# A two-helix minibinder on an NlpC family hydrolase

The surface covered by the binder consists of a helix, a neighboring set of strands and the adjoining loops. It belongs to a cell wall-associated NlpC family hydrolase from Glaciimonas, and the sequence shown may be one domain of that protein. The binder has 65 residues. All structures here are computed rather than measured, as is every verdict on whether a mutation strengthens, weakens or preserves binding.

Target sequence: MNSHVPPSATGNEIVFYSLGLIDTNYRFGGKNPEAGLDCSGMVSYVFKQAVGLNVNGSAAMIAQQGREVPVSELRPGDLVFFNTMNKPFSHVGIYIGDGRFINAPSTNGKVRIDRLETKYYAQRFESVRRYFD

Starting binder: QSKMFQLMLKILMKLLARYIRVQEEEDDDDEEYDEEDRVLNSSLPFLISFVIENMAEELERMRRQ

The target's helix presents Asn12, Glu13, Val15, Phe16, Tyr17, Leu19 and Gly20, and both binder helices lie against it. The binder's helix 2 also crosses the strands bearing the target's Ile96, Arg100 and Arg112. Each candidate carries one mutation and is compared with the running best, initially the starting binder.

## Helix 2 across the target's helix and strands

Should V51F be adopted, the target is predicted to be held more weakly. The binder's Val51 rests against the target's Phe16, whereas the larger phenylalanine finds no stable contact, which suggests that the ring does not fit there. Elsewhere, the binder's Lys14 gains a hydrogen bond to the backbone of the target's Ile22, and its Arg18 a salt bridge to Asp23, but these evidently do not compensate. Val51 stays.

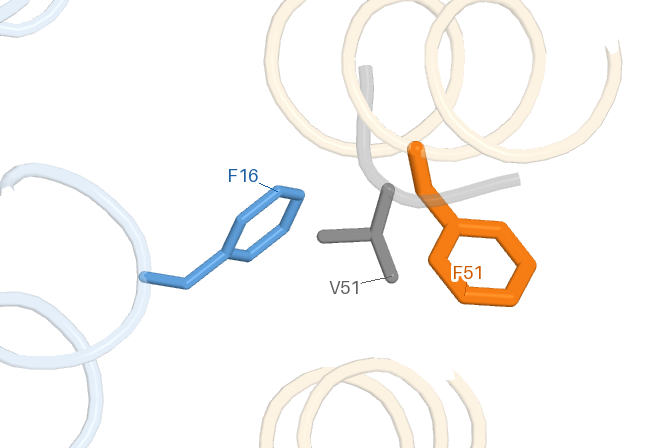
V51F beside the target's Phe16, with the old side chain gray, the new one orange and target residues blue. Only one of the repeated predictions is pictured each time, with dashes for its possible hydrogen bonds; the text goes by what most predictions agree on, which may be fewer bonds.

The next candidate models F46Y, which appears to enhance binding. The binder's Phe46 lies over the target's Ile96, Gly97 and Asp98. Tyrosine keeps these contacts and adds a hydrogen bond to the backbone of Ile96. The likely advantage is that its hydroxyl reaches a polar partner while the ring keeps its place. This candidate becomes the running best.

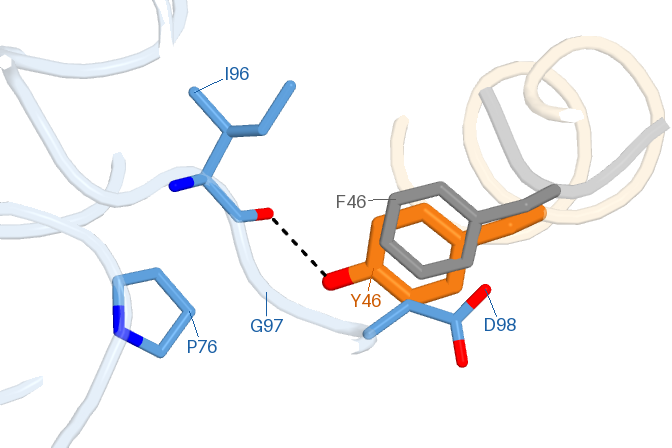
F46Y with the target's Pro76, Ile96, Gly97 and Asp98.

## The Arg112 end of the site

What E36P does, in essence, is leave predicted binding as it was. The binder's Glu36, on helix 2, leans on the target's Arg112 and forms a salt bridge with it. Proline keeps the contact but has no charge to pair, so the salt bridge seems to contribute little. The running best is unchanged.

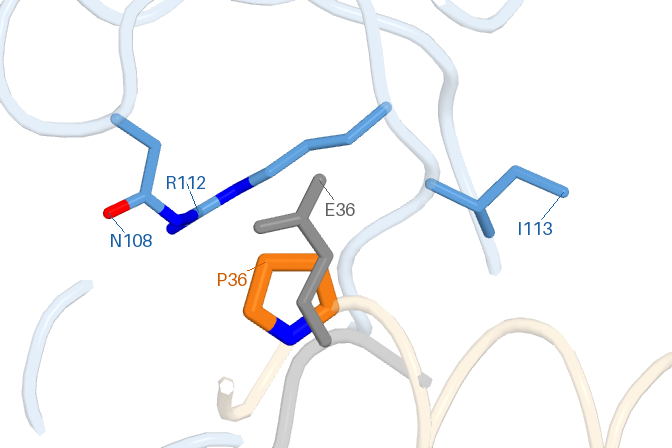
E36P near the target's Asn108, Arg112 and Ile113.

Another change is made at the same position, E36W, and the computed outcome is no change in binding. Tryptophan also lies against the target's Arg112 without a salt bridge. Aromatic rings can stack favorably on arginine, but the added surface brings no evident benefit here, and Glu36 stays.

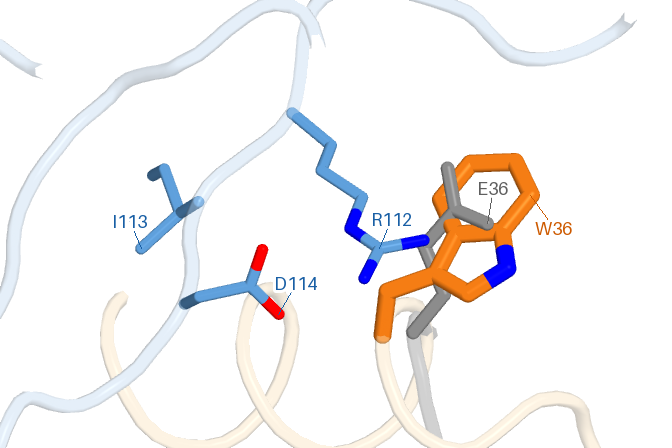
E36W near the target's Arg112, Ile113 and Asp114.

Candidate L40E gives a large loss in predicted affinity. The binder's Leu40, on helix 2, only grazes the target's Ile22 and Ile113. Glutamate brings a negative charge close to the target's Asp23, and the binder's Val39 loses contact with Ile113. Repulsion probably contributes, despite a new salt bridge between the binder's Arg18 and Asp23. Even a lightly engaged position can be sensitive to charge, and Leu40 is kept.

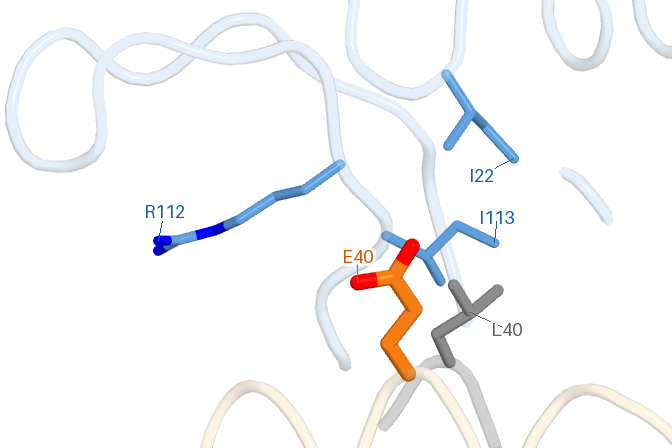
L40E among the target's Ile22, Arg112 and Ile113.

## Helix 1 and its partners on helix 2

If M8F is adopted, the modeled hold on the target becomes much weaker. The binder's Met8, on helix 1, touches the target's Phe16, and so does the new phenylalanine, so the contacts do not explain the loss. One possibility is that a rigid ring is harder to accommodate than a flexible chain. Met8 remains.

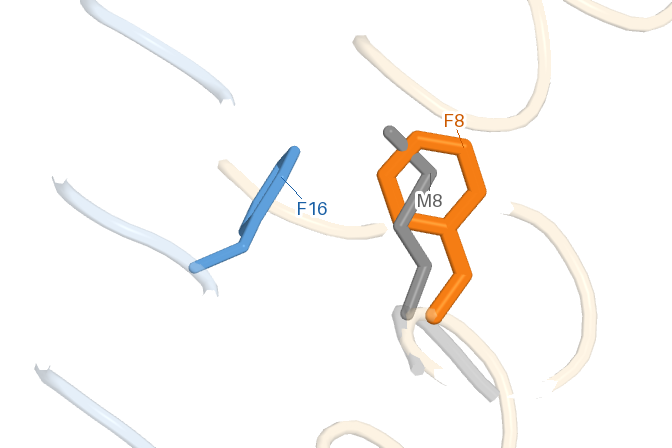
M8F beside the target's Phe16.

Modeled in this case is E36D, back on helix 2, and it appears to leave binding unaffected. The shorter aspartate preserves both the contact and the salt bridge with the target's Arg112, and it also touches Asn108. Keeping the charge thus does no better than removing it. The mutation is not carried forward.

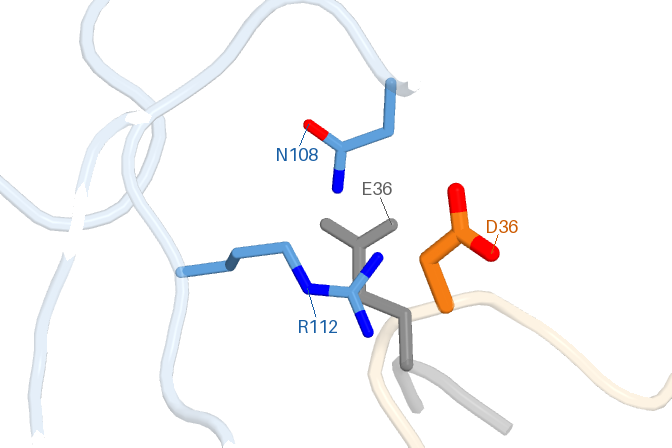
E36D with the target's Asn108 and Arg112.

What I11K does is sharply reduce predicted binding. The binder's Ile11, on helix 1, sits against the target's Phe16 and Leu19. With lysine, the complex cannot be modeled with confidence, so no new contacts can be described. A plausible cause is the cost of stripping water from a charged group on this hydrophobic patch. Ile11 is retained.

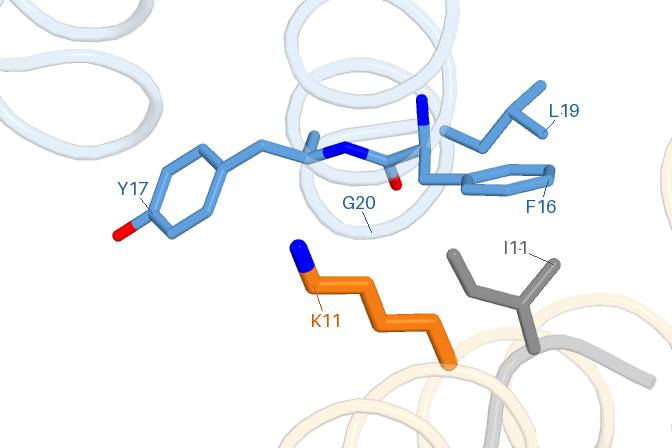
I11K near the target's Phe16, Tyr17, Leu19 and Gly20.

The binder next receives V51T, on helix 2, and the predicted outcome is an improvement. Threonine has nearly the same branched shape as valine and, like it, touches the target's Phe16. Together with the phenylalanine result, this suggests that a compact side chain suits the position, although the contacts do not show why a hydroxyl helps. This candidate, carrying F46Y and V51T, becomes the running best.

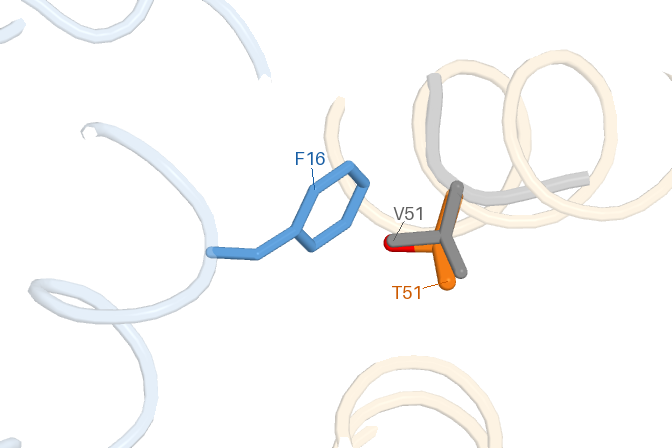
V51T beside the target's Phe16.

Candidate I11L shows a loss in predicted affinity. Leucine meets the same target residues as isoleucine, Phe16 and Leu19. Farther away, the binder's Glu36 trades an unfavorable approach to the target's Asp23 for a salt bridge with Arg112, which does not account for a decline. Since both lysine and leucine fare worse, position 11 seems to depend on shape as well as hydrophobicity. Ile11 stays.

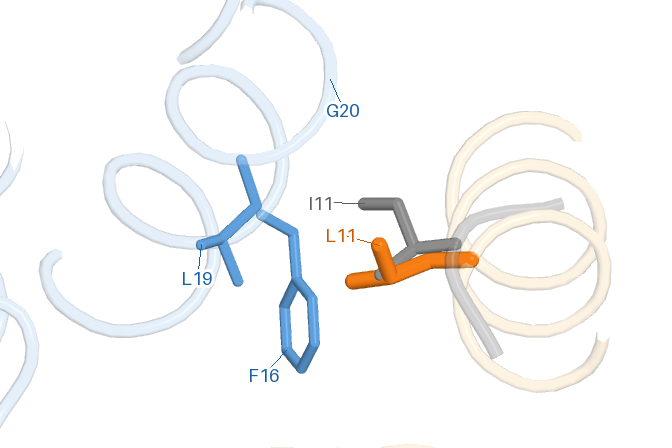
I11L with the target's Phe16, Leu19 and Gly20.

Should Q6R be adopted, the target is expected to be held about as tightly as before. Neither glutamine nor arginine at this helix 1 position keeps in contact with the target, so the added charge presumably has no partner there. The running best stands.

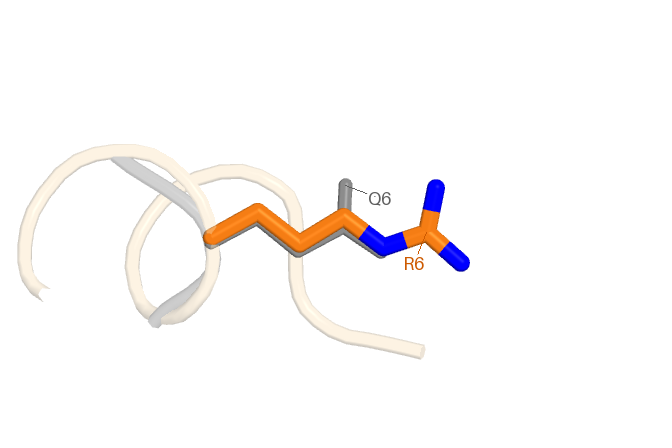
Q6R, with no target residue close enough to be drawn.

## The aromatic contacts and the rim

This candidate models Y46H, which appears to impair binding. Of the contacts made by the binder's Tyr46, histidine keeps only the one with the target's Asp98, giving up Gly97, Ile96 and the backbone hydrogen bond. The binder's Ser43 also stops pressing against the target's Arg100. Histidine can form hydrogen bonds, but it probably lacks the reach that lets tyrosine improve on phenylalanine. Tyr46 is kept.

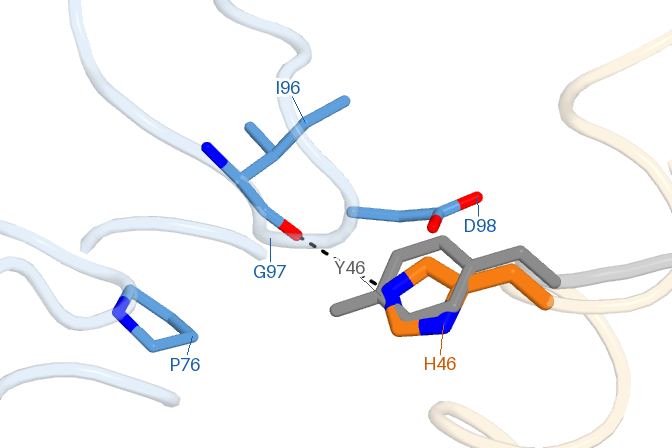
Y46H with the target's Pro76, Ile96, Gly97 and Asp98.

K14R essentially leaves computed binding as it was. The binder's Lys14, on helix 1, has no lasting contact with the target in the running best, and arginine merely brushes the target's Gly20 and Ile22. The charge is conserved and the new contact is apparently too light to matter, so Lys14 remains.

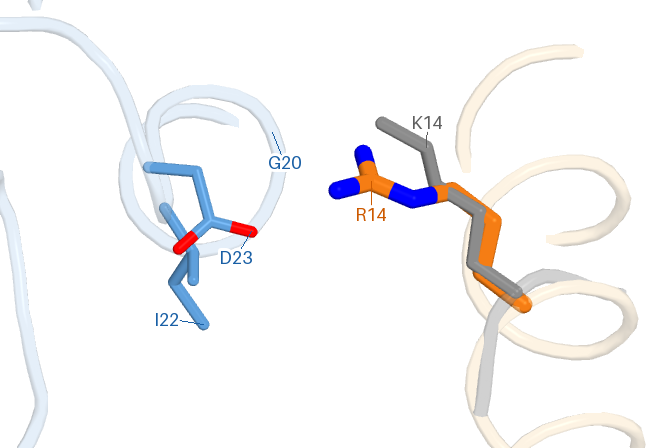
K14R near the target's Gly20, Ile22 and Asp23.

The neighboring residue is changed by M13R, and the predicted outcome is no change. Neither methionine nor arginine engages the target from this position. That probably explains why a charge is tolerated here, only two residues along helix 1 from Ile11. The mutation is set aside.

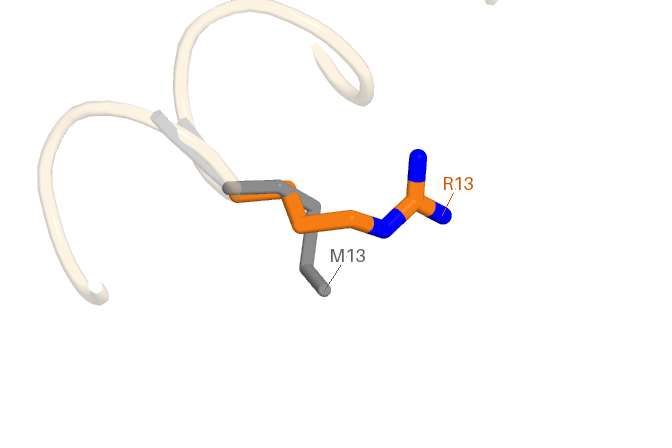
M13R, with no target residue near enough to be shown.

For candidate F50V, predicted affinity falls. The binder's Phe50, on helix 2, spans the target's Asn12, Val15, Phe16 and Pro76, while valine only just reaches Phe16. The binder's Tyr46 also loses its packing against the target's Ile96, and its Asn54 no longer nestles against Asn12. The large ring seems both to fill this space and to help seat its neighbors. Phe50 stays.

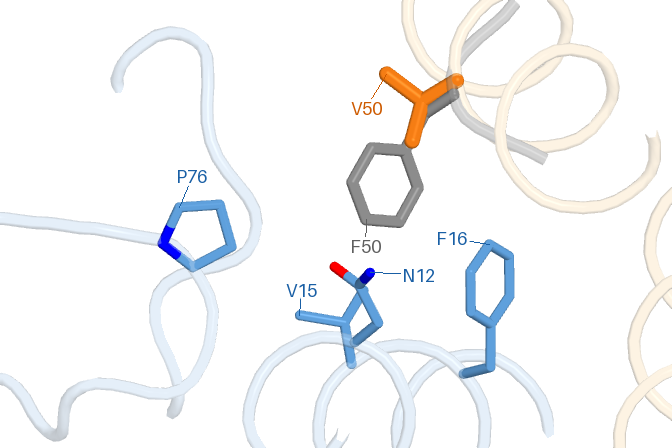
F50V among the target's Asn12, Val15, Phe16 and Pro76.

With E36S, the target is predicted to be held about equally tightly. In the running best, the binder's Glu36 touches the target's Arg112 but also lies near the like charge of Asp23. Serine keeps the contact and removes that potential repulsion, with no evident gain. Position 36 appears largely indifferent to size and to the loss of its charge, and glutamate remains.

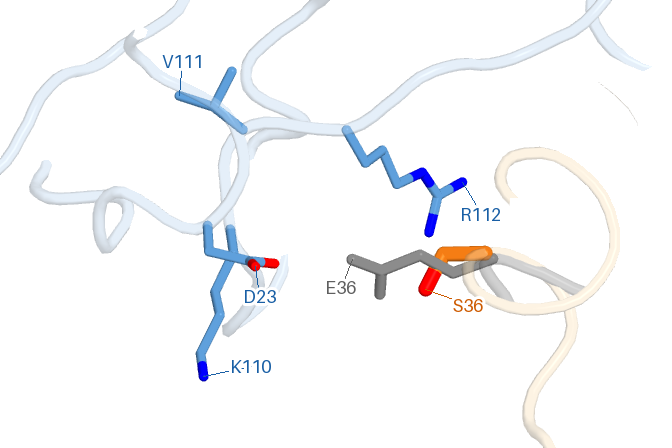
E36S near the target's Asp23, Lys110, Val111 and Arg112.

## Along the target's helix

The mutation modeled here is M4D, and it appears to weaken binding. The binder's Met4, near the start of helix 1, lies across the target's Glu13, Phe16 and Tyr17. Aspartate gives up that packing and sets a negative charge beside Glu13. Both effects probably contribute, even though the binder's Glu36 is no longer close to the target's Asp23. Met4 is retained.

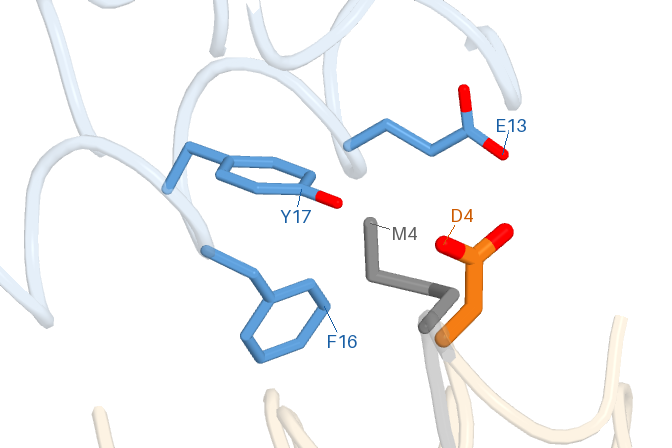
M4D with the target's Glu13, Phe16 and Tyr17.

What M8Q does is leave predicted binding about where it was. Glutamine touches the target's Phe16 just as methionine does. Both are unbranched near the backbone, flexible and similar in length, so the contrast with phenylalanine suggests that shape matters more than polarity at position 8. The running best keeps Met8.

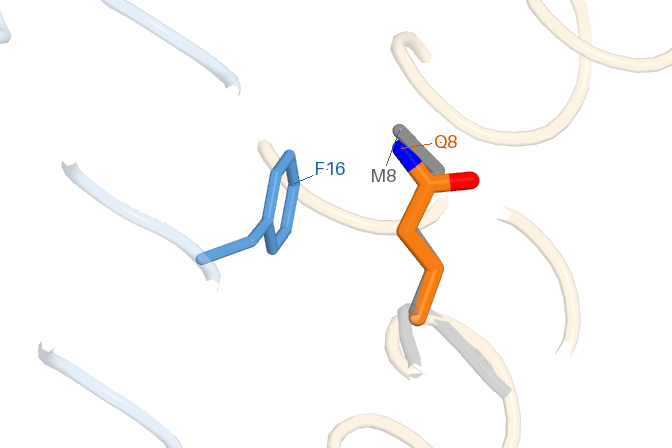
M8Q beside the target's Phe16.

The binder is changed by N54P, and the outcome is a steep decline in predicted binding. Its Asn54, on helix 2, hydrogen-bonds to the target's Asn12 and rests against Asn12 and Phe16; proline holds none of these contacts. The binder's Tyr46 also loses its hydrogen bond and packing with the target's Ile96, and its Met4 leaves Glu13. Meanwhile its Ile11 reaches the target's Gly20, and its Lys14 bonds to the backbones of Gly20 and Ile22. Proline lacks the backbone NH that a helix needs, so these shifts may reflect a distorted helix and an altered seating of the binder. Asn54 stays.

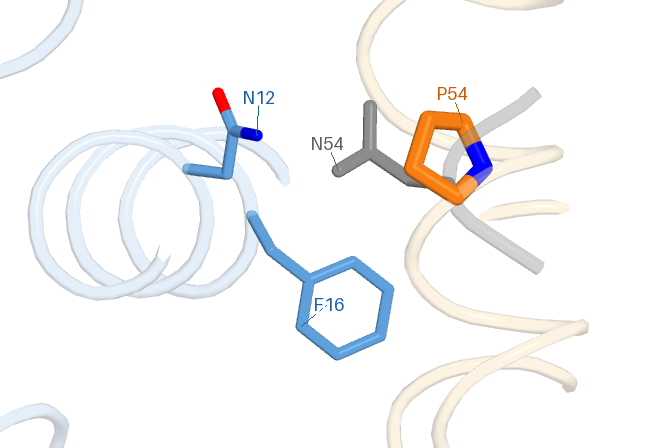
N54P near the target's Asn12 and Phe16.

## The resulting complex

The best design overall carries F46Y and V51T. It is predicted to bind far better than the starting binder, and its interface is modeled with confidence.

Final binder: QSKMFQLMLKILMKLLARYIRVQEEEDDDDEEYDEEDRVLNSSLPYLISFTIENMAEELERMRRQ

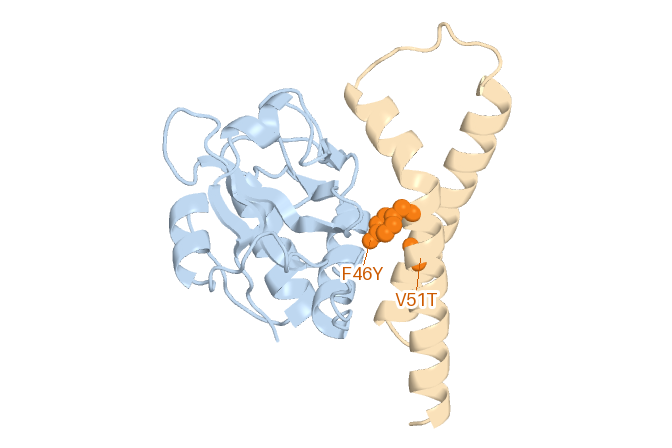
The whole final complex, with the target pale blue, the binder pale orange and the side chains that differ from the start as orange spheres.

## What the target asks of a binder

The predictions favor a binder that surrounds the target's Phe16 with closely fitted side chains. On helix 1, this means methionine at position 4, isoleucine at 11 and a flexible methionine or glutamine at 8. On helix 2, it means a large phenylalanine at 50, a compact threonine at 51 and asparagine at 54 to hydrogen-bond with the target's Asn12. Position 46 does best with tyrosine, which covers the target's Ile96 through Asp98 and reaches the Ile96 backbone.

The binder's Leu7 and Leu47 add contacts to the target's helix, its Val39 lies on the strand at Ile113, and its Ser42 and Ser43 hydrogen-bond to Arg100. These positions are untested, so their preferences are unknown. Binder positions 6, 13, 14 and 36 accept the substitutions tried without a predicted benefit.

The predictions disfavor acidic residues at positions 4 and 40, near the target's Glu13 and Asp23, and lysine or even leucine at 11. They also argue against phenylalanine at 8 or 51, smaller side chains at 46 or 50, and proline at 54.